# Swapping side chains on a minibinder for holo-[acyl-carrier-protein] synthase

The target was holo-[acyl-carrier-protein] synthase from Streptomyces.

Target sequence: MSTGFDLQSVTELREKRHLLASGALFTERERAHCRARPVPDASLAGLFAAKEAFVKALSSLGGGPAHTFPEVEVVHGPAGQPRFRLHGELAAWCGERRIDVELSISHTGDLAGAVVVLLAGTASDGPAGPAGDGLASDRRDTP

Starting minibinder: SEEARRLYVEAVKWVIEKRKRELKAKAAYLRAVGGGGEARAIIAEIERILRELDEVRKGVPADPRQALKETLQLYRV

Computed backbone of the complex, before any changes:
């Protein structure tokens, strides 16, 4: 398990308006979603904090492949719940390692924050007892 | 395009400056609470990372993927 956390000032984000509009940081889908929110700049700050928290979580895991900010895309489910949609080599890298990514975003006042949790390999019942043959996949198939 | 590349380089530099501010605040906090030898070791590592960030900022690659990758090791504290 690896975690990342980041805070982003909405005021500071507003000073970078030209970057926000440029595609350097966000996909058009992300920008369109945030434009529809009650406080668009706070929503954008939340997305940026999420991308930074993801980078921090990757660093704690020992790093990952090169990627760009839009390749760590935030999308929203029917109830508005944020999650990542990863693209490119980053998506393949996470898939090969069976990494699940959890994301939470919140904002209050001038701050937006995000927490990212990377969960690698749910391949076992966890603490499968050292003496147990709980993973007995080969033994179960013994003809 | 050249403009898209320039804007991406500017975005990476902003991320570097944001990380530098975060690290400086952490070092300032550690100095204020006076954690002894462990705090001094963390502060020393922060100072090394700040110098590394300054070097990365000077030579931000035009390739966005490489630019961001070079900052990953600088999140180690």
């Amino acid at each position: 398990m690896s975690t990342g956390f980041d805070l982003q000032s909405v005021t500071e984000l507003r000073e970078k308006r030209h970057l926000l509009a440029s595609g350097a940081l966000f996909t058009e889908r992300e920008r369109a979603h945030c434009r529809a929110r009650p406080v668009p700049d706070a929503s954008l700050a939340g997305l940026f904090a999420a991308k930074e928290a993801f980078v921090k979580a990757l660093s704690s895991l020992g790093g990952g492949p090169a990627h760009t900010f839009p390749e760590v895309e935030v999308v929203h489910g029917p109830a508005g719940q944020p999650r990542f949609r990863l693209h490119g080599e980053l998506a393949a890298w996470c898939g090969e390692r069976r990494i699940d990514v959890e994301l939470s975003i919140s904002h209050t006042g001038d701050l937006a924050g995000a927490v990212v949790v990377l969960l690698a390999g749910t391949a076992s019942d966890g603490p499968a007892g050292p003496a147990g043959d709980g993973l007995a996949s080969d033994r179960r198939d013994t003809p | 395009s050249e403009e898209a590349r320039r804007l991406y380089v500017e975005a990476v530099k902003w991320v570097i400056e944001k990380r530098k501010r975060e690290l400086k605040a952490k070092a300032a906090y550690l100095r204020a609470v006076g954690g002894g030898g462990e705090a001094r070791a963390i502060i020393a590592e922060i100072e090394r990372i700040l110098r590394e960030l300054d070097e990365v900022r000077k030579g931000v690659p035009a390739d966005p993927r490489q630019a961001l990758k070079e900052t990953l090791q600088l999140y180690r504290v």

All structures and binding effects described here were computed, not measured.

1. The first design was W14V+R21K. In the binder's first helix, W14 lay against target E12, L13, K16 and F48 and hydrogen-bonded to E12, while R21 formed a salt bridge with that glutamate. Benchmarked against the start, the variant ranked lower for predicted binding and was dropped. K21 kept the bridge, but V14 reached only target K16 and L19, suggesting that valine was too small to replace the ring.

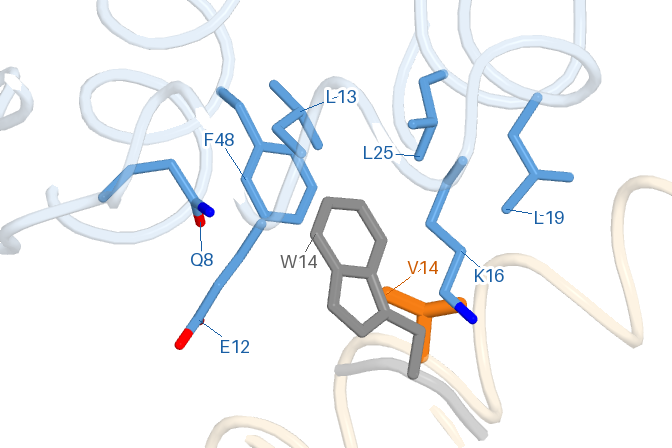
W14V near target E12, K16, L19 and F48, with the old side chain gray, the new one orange and target residues blue. These views use one predicted model apiece and draw its polar contacts as dashes; the text follows the consensus of the predictions, so the two can differ.

2. E10H+W14E changed the same tryptophan along with binder E10, which touched target L19 and hydrogen-bonded to H18. Following these swaps, predicted binding was severely impaired. The binder could not be placed reliably, but a plausible cause was the new negative charge beside target E12 and oily L13 and F48.

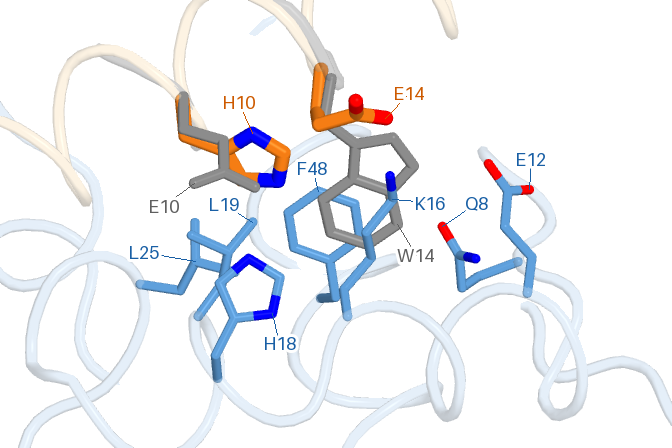
E10H+W14E laid onto the earlier pose, near target E12, H18 and F48.

3. W14F+L68E paired a smaller ring with a swap in the third helix, where binder L68 rested on target H67, T68 and F69. The pair was predicted to enhance affinity and became the running best. F14 preserved the tryptophan's packing without its hydrogen bond, while E68 touched target T68 and hydrogen-bonded to the backbone of F69. That new bond may have driven the gain, though neither swap was tried alone.

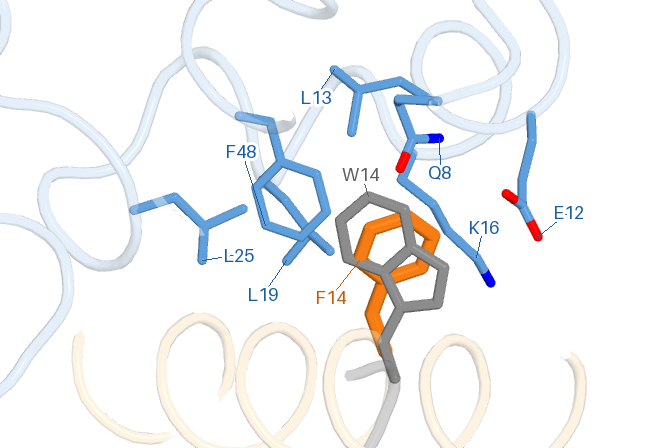
W14F among target E12, L13, K16 and F48.

4. F14R+E68D replaced both the ring lying against target L13 and F48 and the glutamate bonded to target F69. Owing to these swaps, the modelled complex weakened sharply, and its geometry became uncertain. Arginine may have been unwelcome beside target K16, and the shorter aspartate may have failed to reach the backbone.

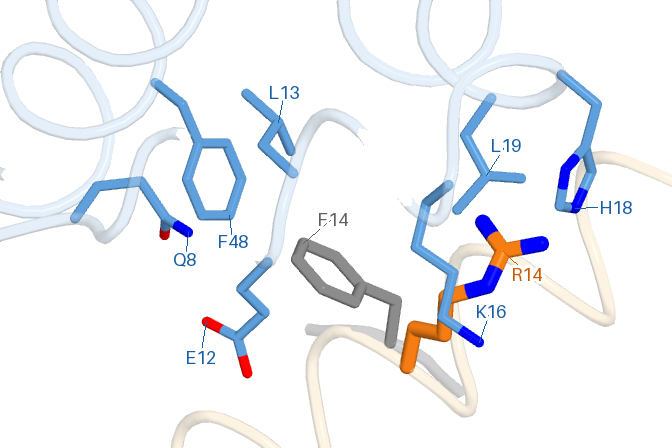
F14R overlaid on the earlier pose, near target L13, K16 and F48.

5. R19G removed a first-helix arginine that sat near another positive charge, target K56. The prediction was that this was probably a much worse binder. G19 made no lasting contact with the target. Relieving repulsion should help, so the likelier explanation lay within the binder: glycine's flexibility tends to destabilize helices.

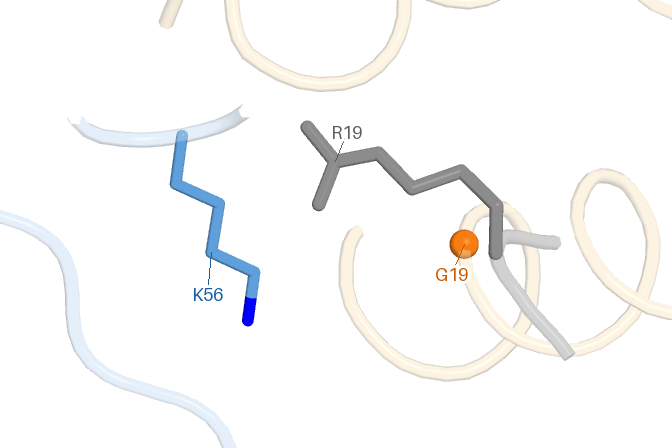
R19G beside target K56.

6. E68V+K69N altered two third-helix neighbors: E68, bonded to the target's F69 backbone, and K69, which leaned on target A66 and T68. Against the running best, the variant ranked lower for predicted binding. V68 touched target H67 and F69, and N69 kept only A66. Valine's side chain cannot accept a hydrogen bond, which may explain part of the loss.

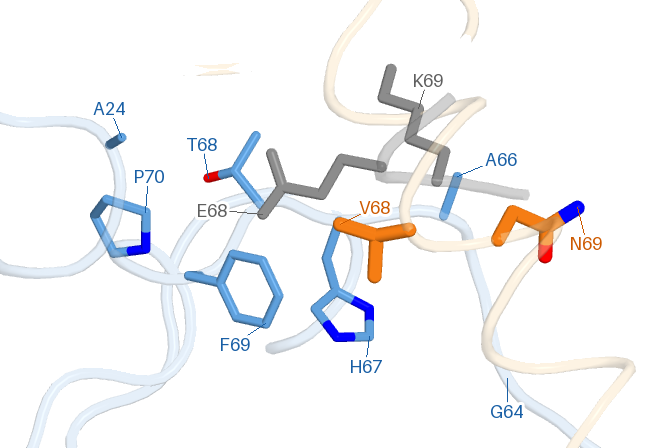
E68V+K69N facing target A66, H67, T68 and F69.

7. A11M enlarged a first-helix alanine that nestled against target L19 and L25. Following the swap, the complex showed greatly impaired binding in the prediction. M11 kept both partners and added target A24 and F69, so more contact did not mean a better fit. The longer side chain probably crowded a spot where the helix needed to lie close.

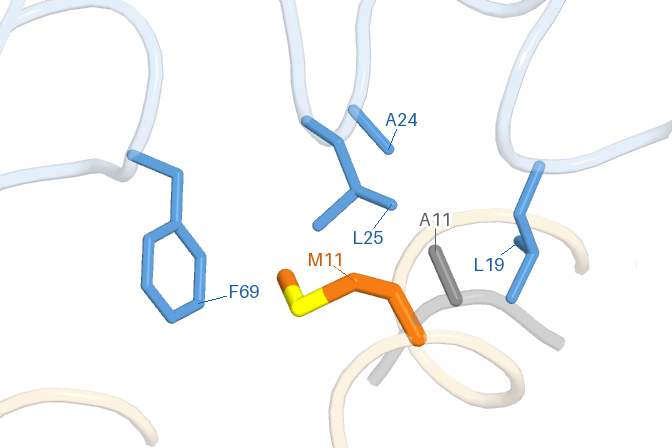
A11M among target L19, A24, L25 and F69.

8. E22H+K69H introduced two histidines. Binder E22, in the first helix, formed a salt bridge with target K56 while lying near acidic D6 and E52; binder K69 touched target A66 and T68. The pair was predicted to reduce affinity. H22 only grazed K56, and H69 retained just A66. Losing the charge pair was a plausible cost, though the reduced packing could also have mattered.

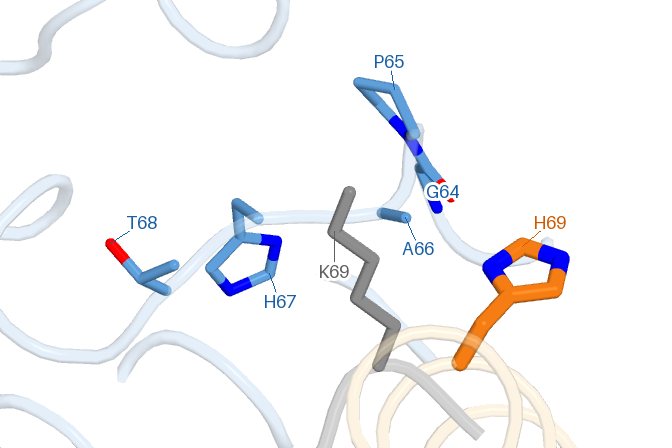
K69H near target A66, H67 and T68.

9. A4R+F14W lengthened a first-helix alanine that had no regular partner and restored tryptophan where binder F14 met target E12, L13, K16 and F48. With these swaps, the modelled complex strengthened, giving a new running best. R4 reached target S22, while W14 regained the hydrogen bond to target E12 and also touched L25. Either addition, or both, could have helped.

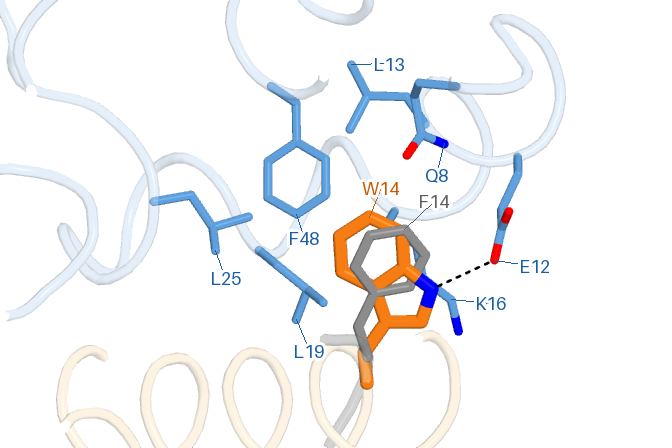
F14W among target E12, K16, L25 and F48.

10. L7I+R19P changed two first-helix residues: L7, which brushed target H18, L19 and S22, and R19, near target K56. It came out as probably a far worse binder, with no dependable predicted arrangement. Proline lacks the backbone hydrogen that a helix relies on, making it the stronger suspect, in keeping with the earlier glycine result.

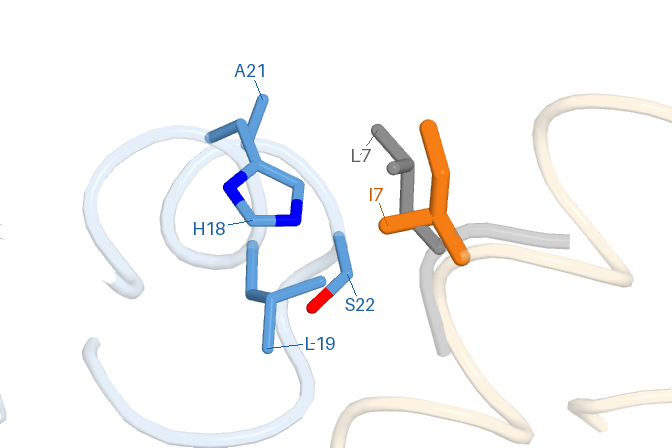
L7I laid onto the earlier pose, near target H18, L19 and S22.

11. E22Q neutralized the binder glutamate that paired with target K56 and sat near D6 and E52. Compared with the running best, it ranked lower for predicted binding. Q22 hydrogen-bonded to target D6, but the salt bridge was gone. Since glutamine is about the same size, the attraction to K56 seemed to outweigh the repulsion from nearby acids.

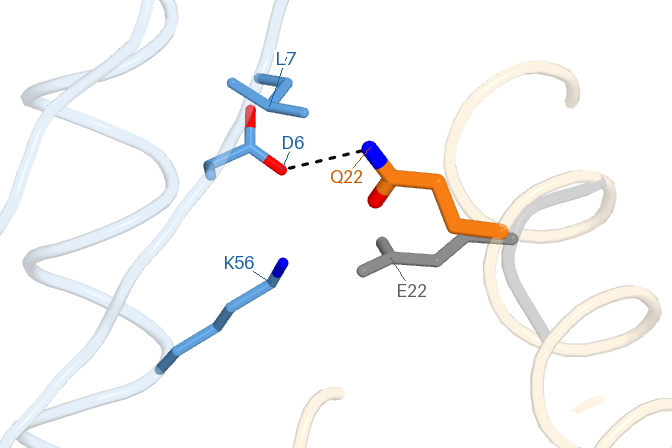
E22Q with target D6, L7 and K56.

12. W14N put a small polar residue in place of the ring spanning target E12, L13, K16, L25 and F48. Following this single swap, predicted binding fell steeply, and no trustworthy placement emerged. Asparagine can also donate hydrogen bonds, so the result suggested that the position depended mainly on a broad, nonpolar surface.

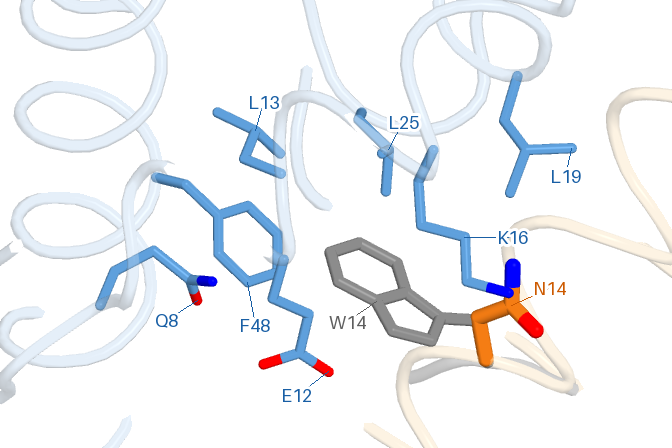
W14N overlaid on the earlier pose, near target E12, L13, L25 and F48.

13. Y75R replaced a tyrosine in the binder's closing loop that hydrogen-bonded to target E52 and lay against V55 and K56. The swap was predicted to be roughly neutral for affinity and was not kept. R75 merely skimmed target S59, and binder E22 lost its bridge to target K56. Meanwhile, binder E10 gained a hydrogen bond to target H18 and binder E68 settled against target F69, perhaps offsetting those losses.

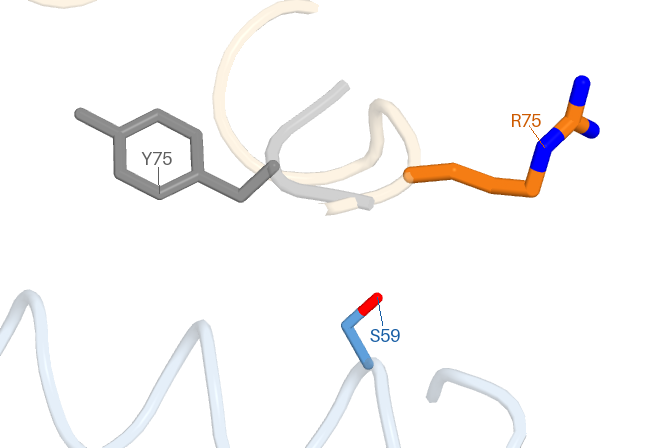
Y75R near target S59, with the old binder laid onto the new pose.

14. L7T+E22D shortened both the leucine lightly touching target H18, L19 and S22 and the glutamate paired with target K56. Owing to the pair, the computed complex weakened greatly. T7 met target L19 and S22, while D22 lost the bridge but stayed near negative D6. Binder R4 and V15 also lost their respective contacts with target S22 and F69. Aspartate may have kept the cost of the charge without the reach to use it.

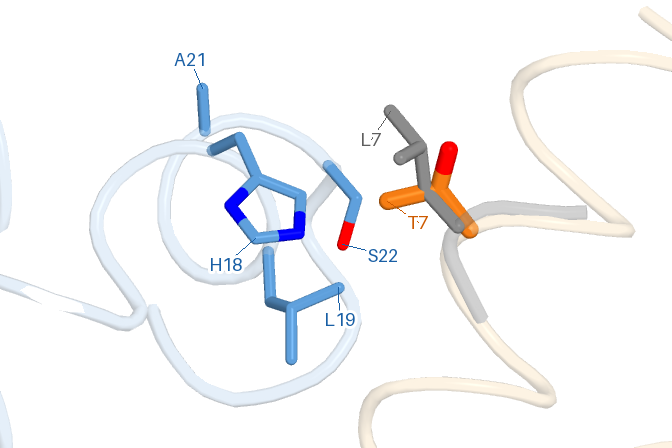
L7T beside target H18, L19 and S22.

15. R19E+Y75H reversed the charge near target K56 and replaced the tyrosine resting on target E52, V55 and K56. The prediction marked it as probably a worse binder. E19 found no stable partner, so the opposite charge brought no salt bridge. H75 kept the E52 hydrogen bond and V55 contact and added a backbone hydrogen bond to target S59. These contacts did not clearly explain the decline.

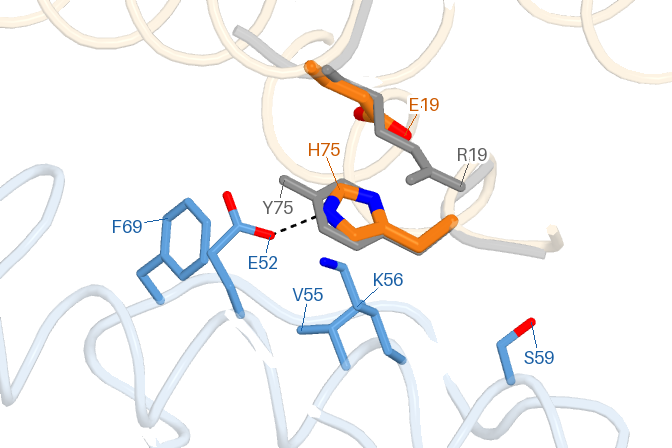
R19E+Y75H near target E52, V55, K56 and S59.

16. L72M+Q73M changed the third helix, where L72 sat against target V55, H67, T68 and F69, and Q73 touched target A66 and hydrogen-bonded to the backbone of G64 and P65. Benchmarked against the running best, it ranked far lower for predicted binding. M72 lost T68, and M73 kept only A66. Methionine cannot donate glutamine's hydrogen bonds, a likely cost alongside the altered packing.

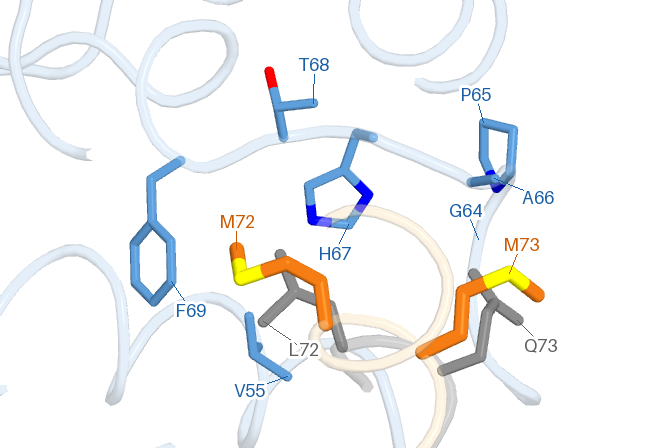
L72M+Q73M facing target V55, G64, P65, A66 and T68.

17. W14F+L72W shrank the ring bonded to target E12 and enlarged the leucine lying against target V55, H67, T68 and F69. Following the swaps, modelled binding was badly impaired. F14 lost its hydrogen bond; W72 gained hydrogen bonds to target S59 and H67 but lost T68, and binder K69 lost target H67 and T68. Because phenylalanine had been tolerated earlier, excess bulk at position 72 seemed the likelier cause.

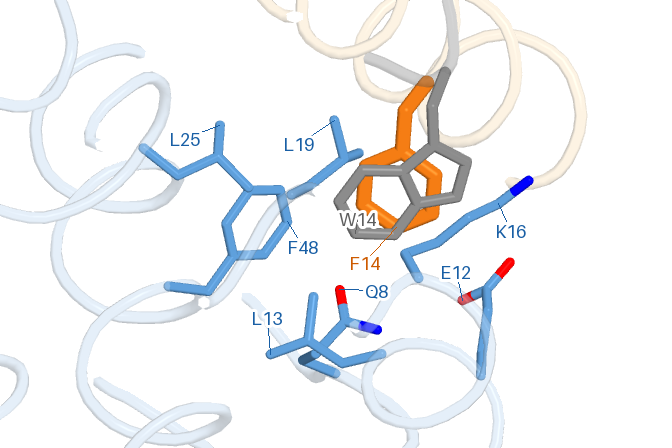
W14F among target E12, L13, K16, L19 and F48.

18. R65V replaced a third-helix arginine that by now only grazed target T68. The swap was predicted to enhance affinity and became the running best. V65 touched T68 just as lightly, so local contacts did not explain the gain. Farther away, binder E10 gained a hydrogen bond to target H18 and binder K18 a salt bridge to target E52, possibly reflecting a small shift in seating.

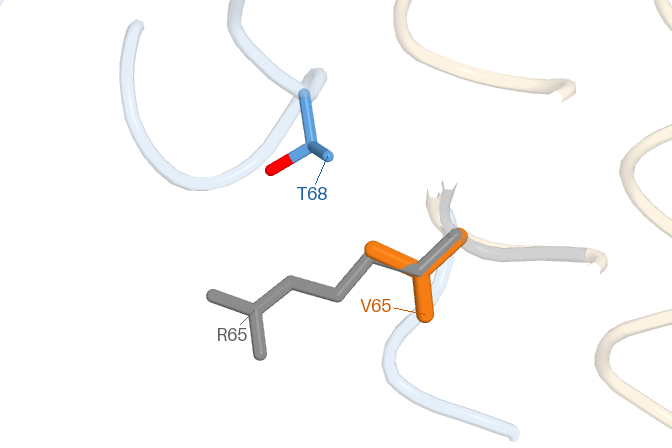
R65V beside target T68.

19. E68L+Y75L put leucines in place of two hydrogen-bonding residues, E68 at the target's F69 backbone and Y75 at target E52. Owing to these swaps, the predicted complex weakened. L68 lay against target T68 and F69, L75 touched only S59, and binder K18 lost its bridges to target D6 and E52. Nonpolar contact apparently could not make up for the missing polar links.

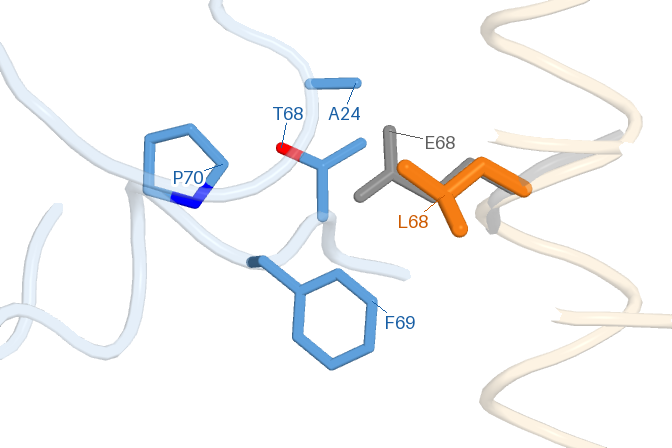
E68L near target A24, T68, F69 and P70.

The overall best was design 18, which carried A4R+R65V+L68E and ranked far above the start for predicted binding.

Final minibinder: SEERRRLYVEAVKWVIEKRKRELKAKAAYLRAVGGGGEARAIIAEIERILRELDEVRKGVPADPVQAEKETLQLYRV

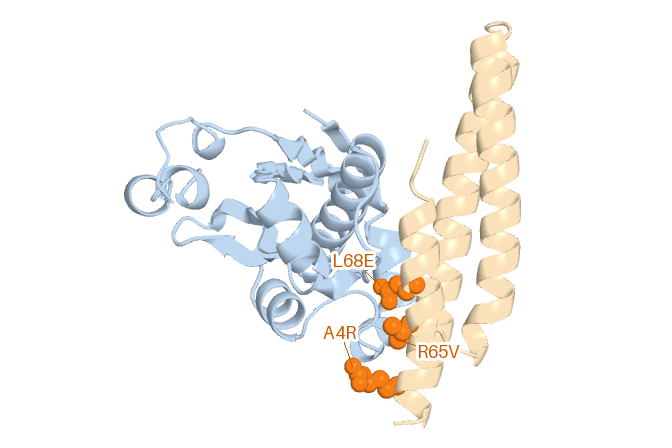
The whole final complex, with the target pale blue, the binder pale orange and side chains that differ from the start as orange spheres.

For this target, the predictions favored a large aromatic at binder position 14, against target L13, K16 and F48, and a small residue at position 11, facing target L19 and L25. Charged residues lay farther along the helix: binder K18 paired with target D6 and E52, binder R21 with target E12, and binder E22 with target K56. On the third helix, the favored designs had glutamate at 68 to reach the target's F69 backbone, lysine at 69, leucine at 72 against target V55 and F69, and glutamine at 73. Those preferences came from paired swaps, as did arginine at 4. Valine beat arginine at 65 on its own, while position 75 tolerated arginine in place of tyrosine.

The predictions argued against small or charged residues at binder position 14, extra bulk at 11 and probably 72, a neutral or shortened side chain at 22, and helix breakers at 19, even where the residue being replaced appeared to repel the target.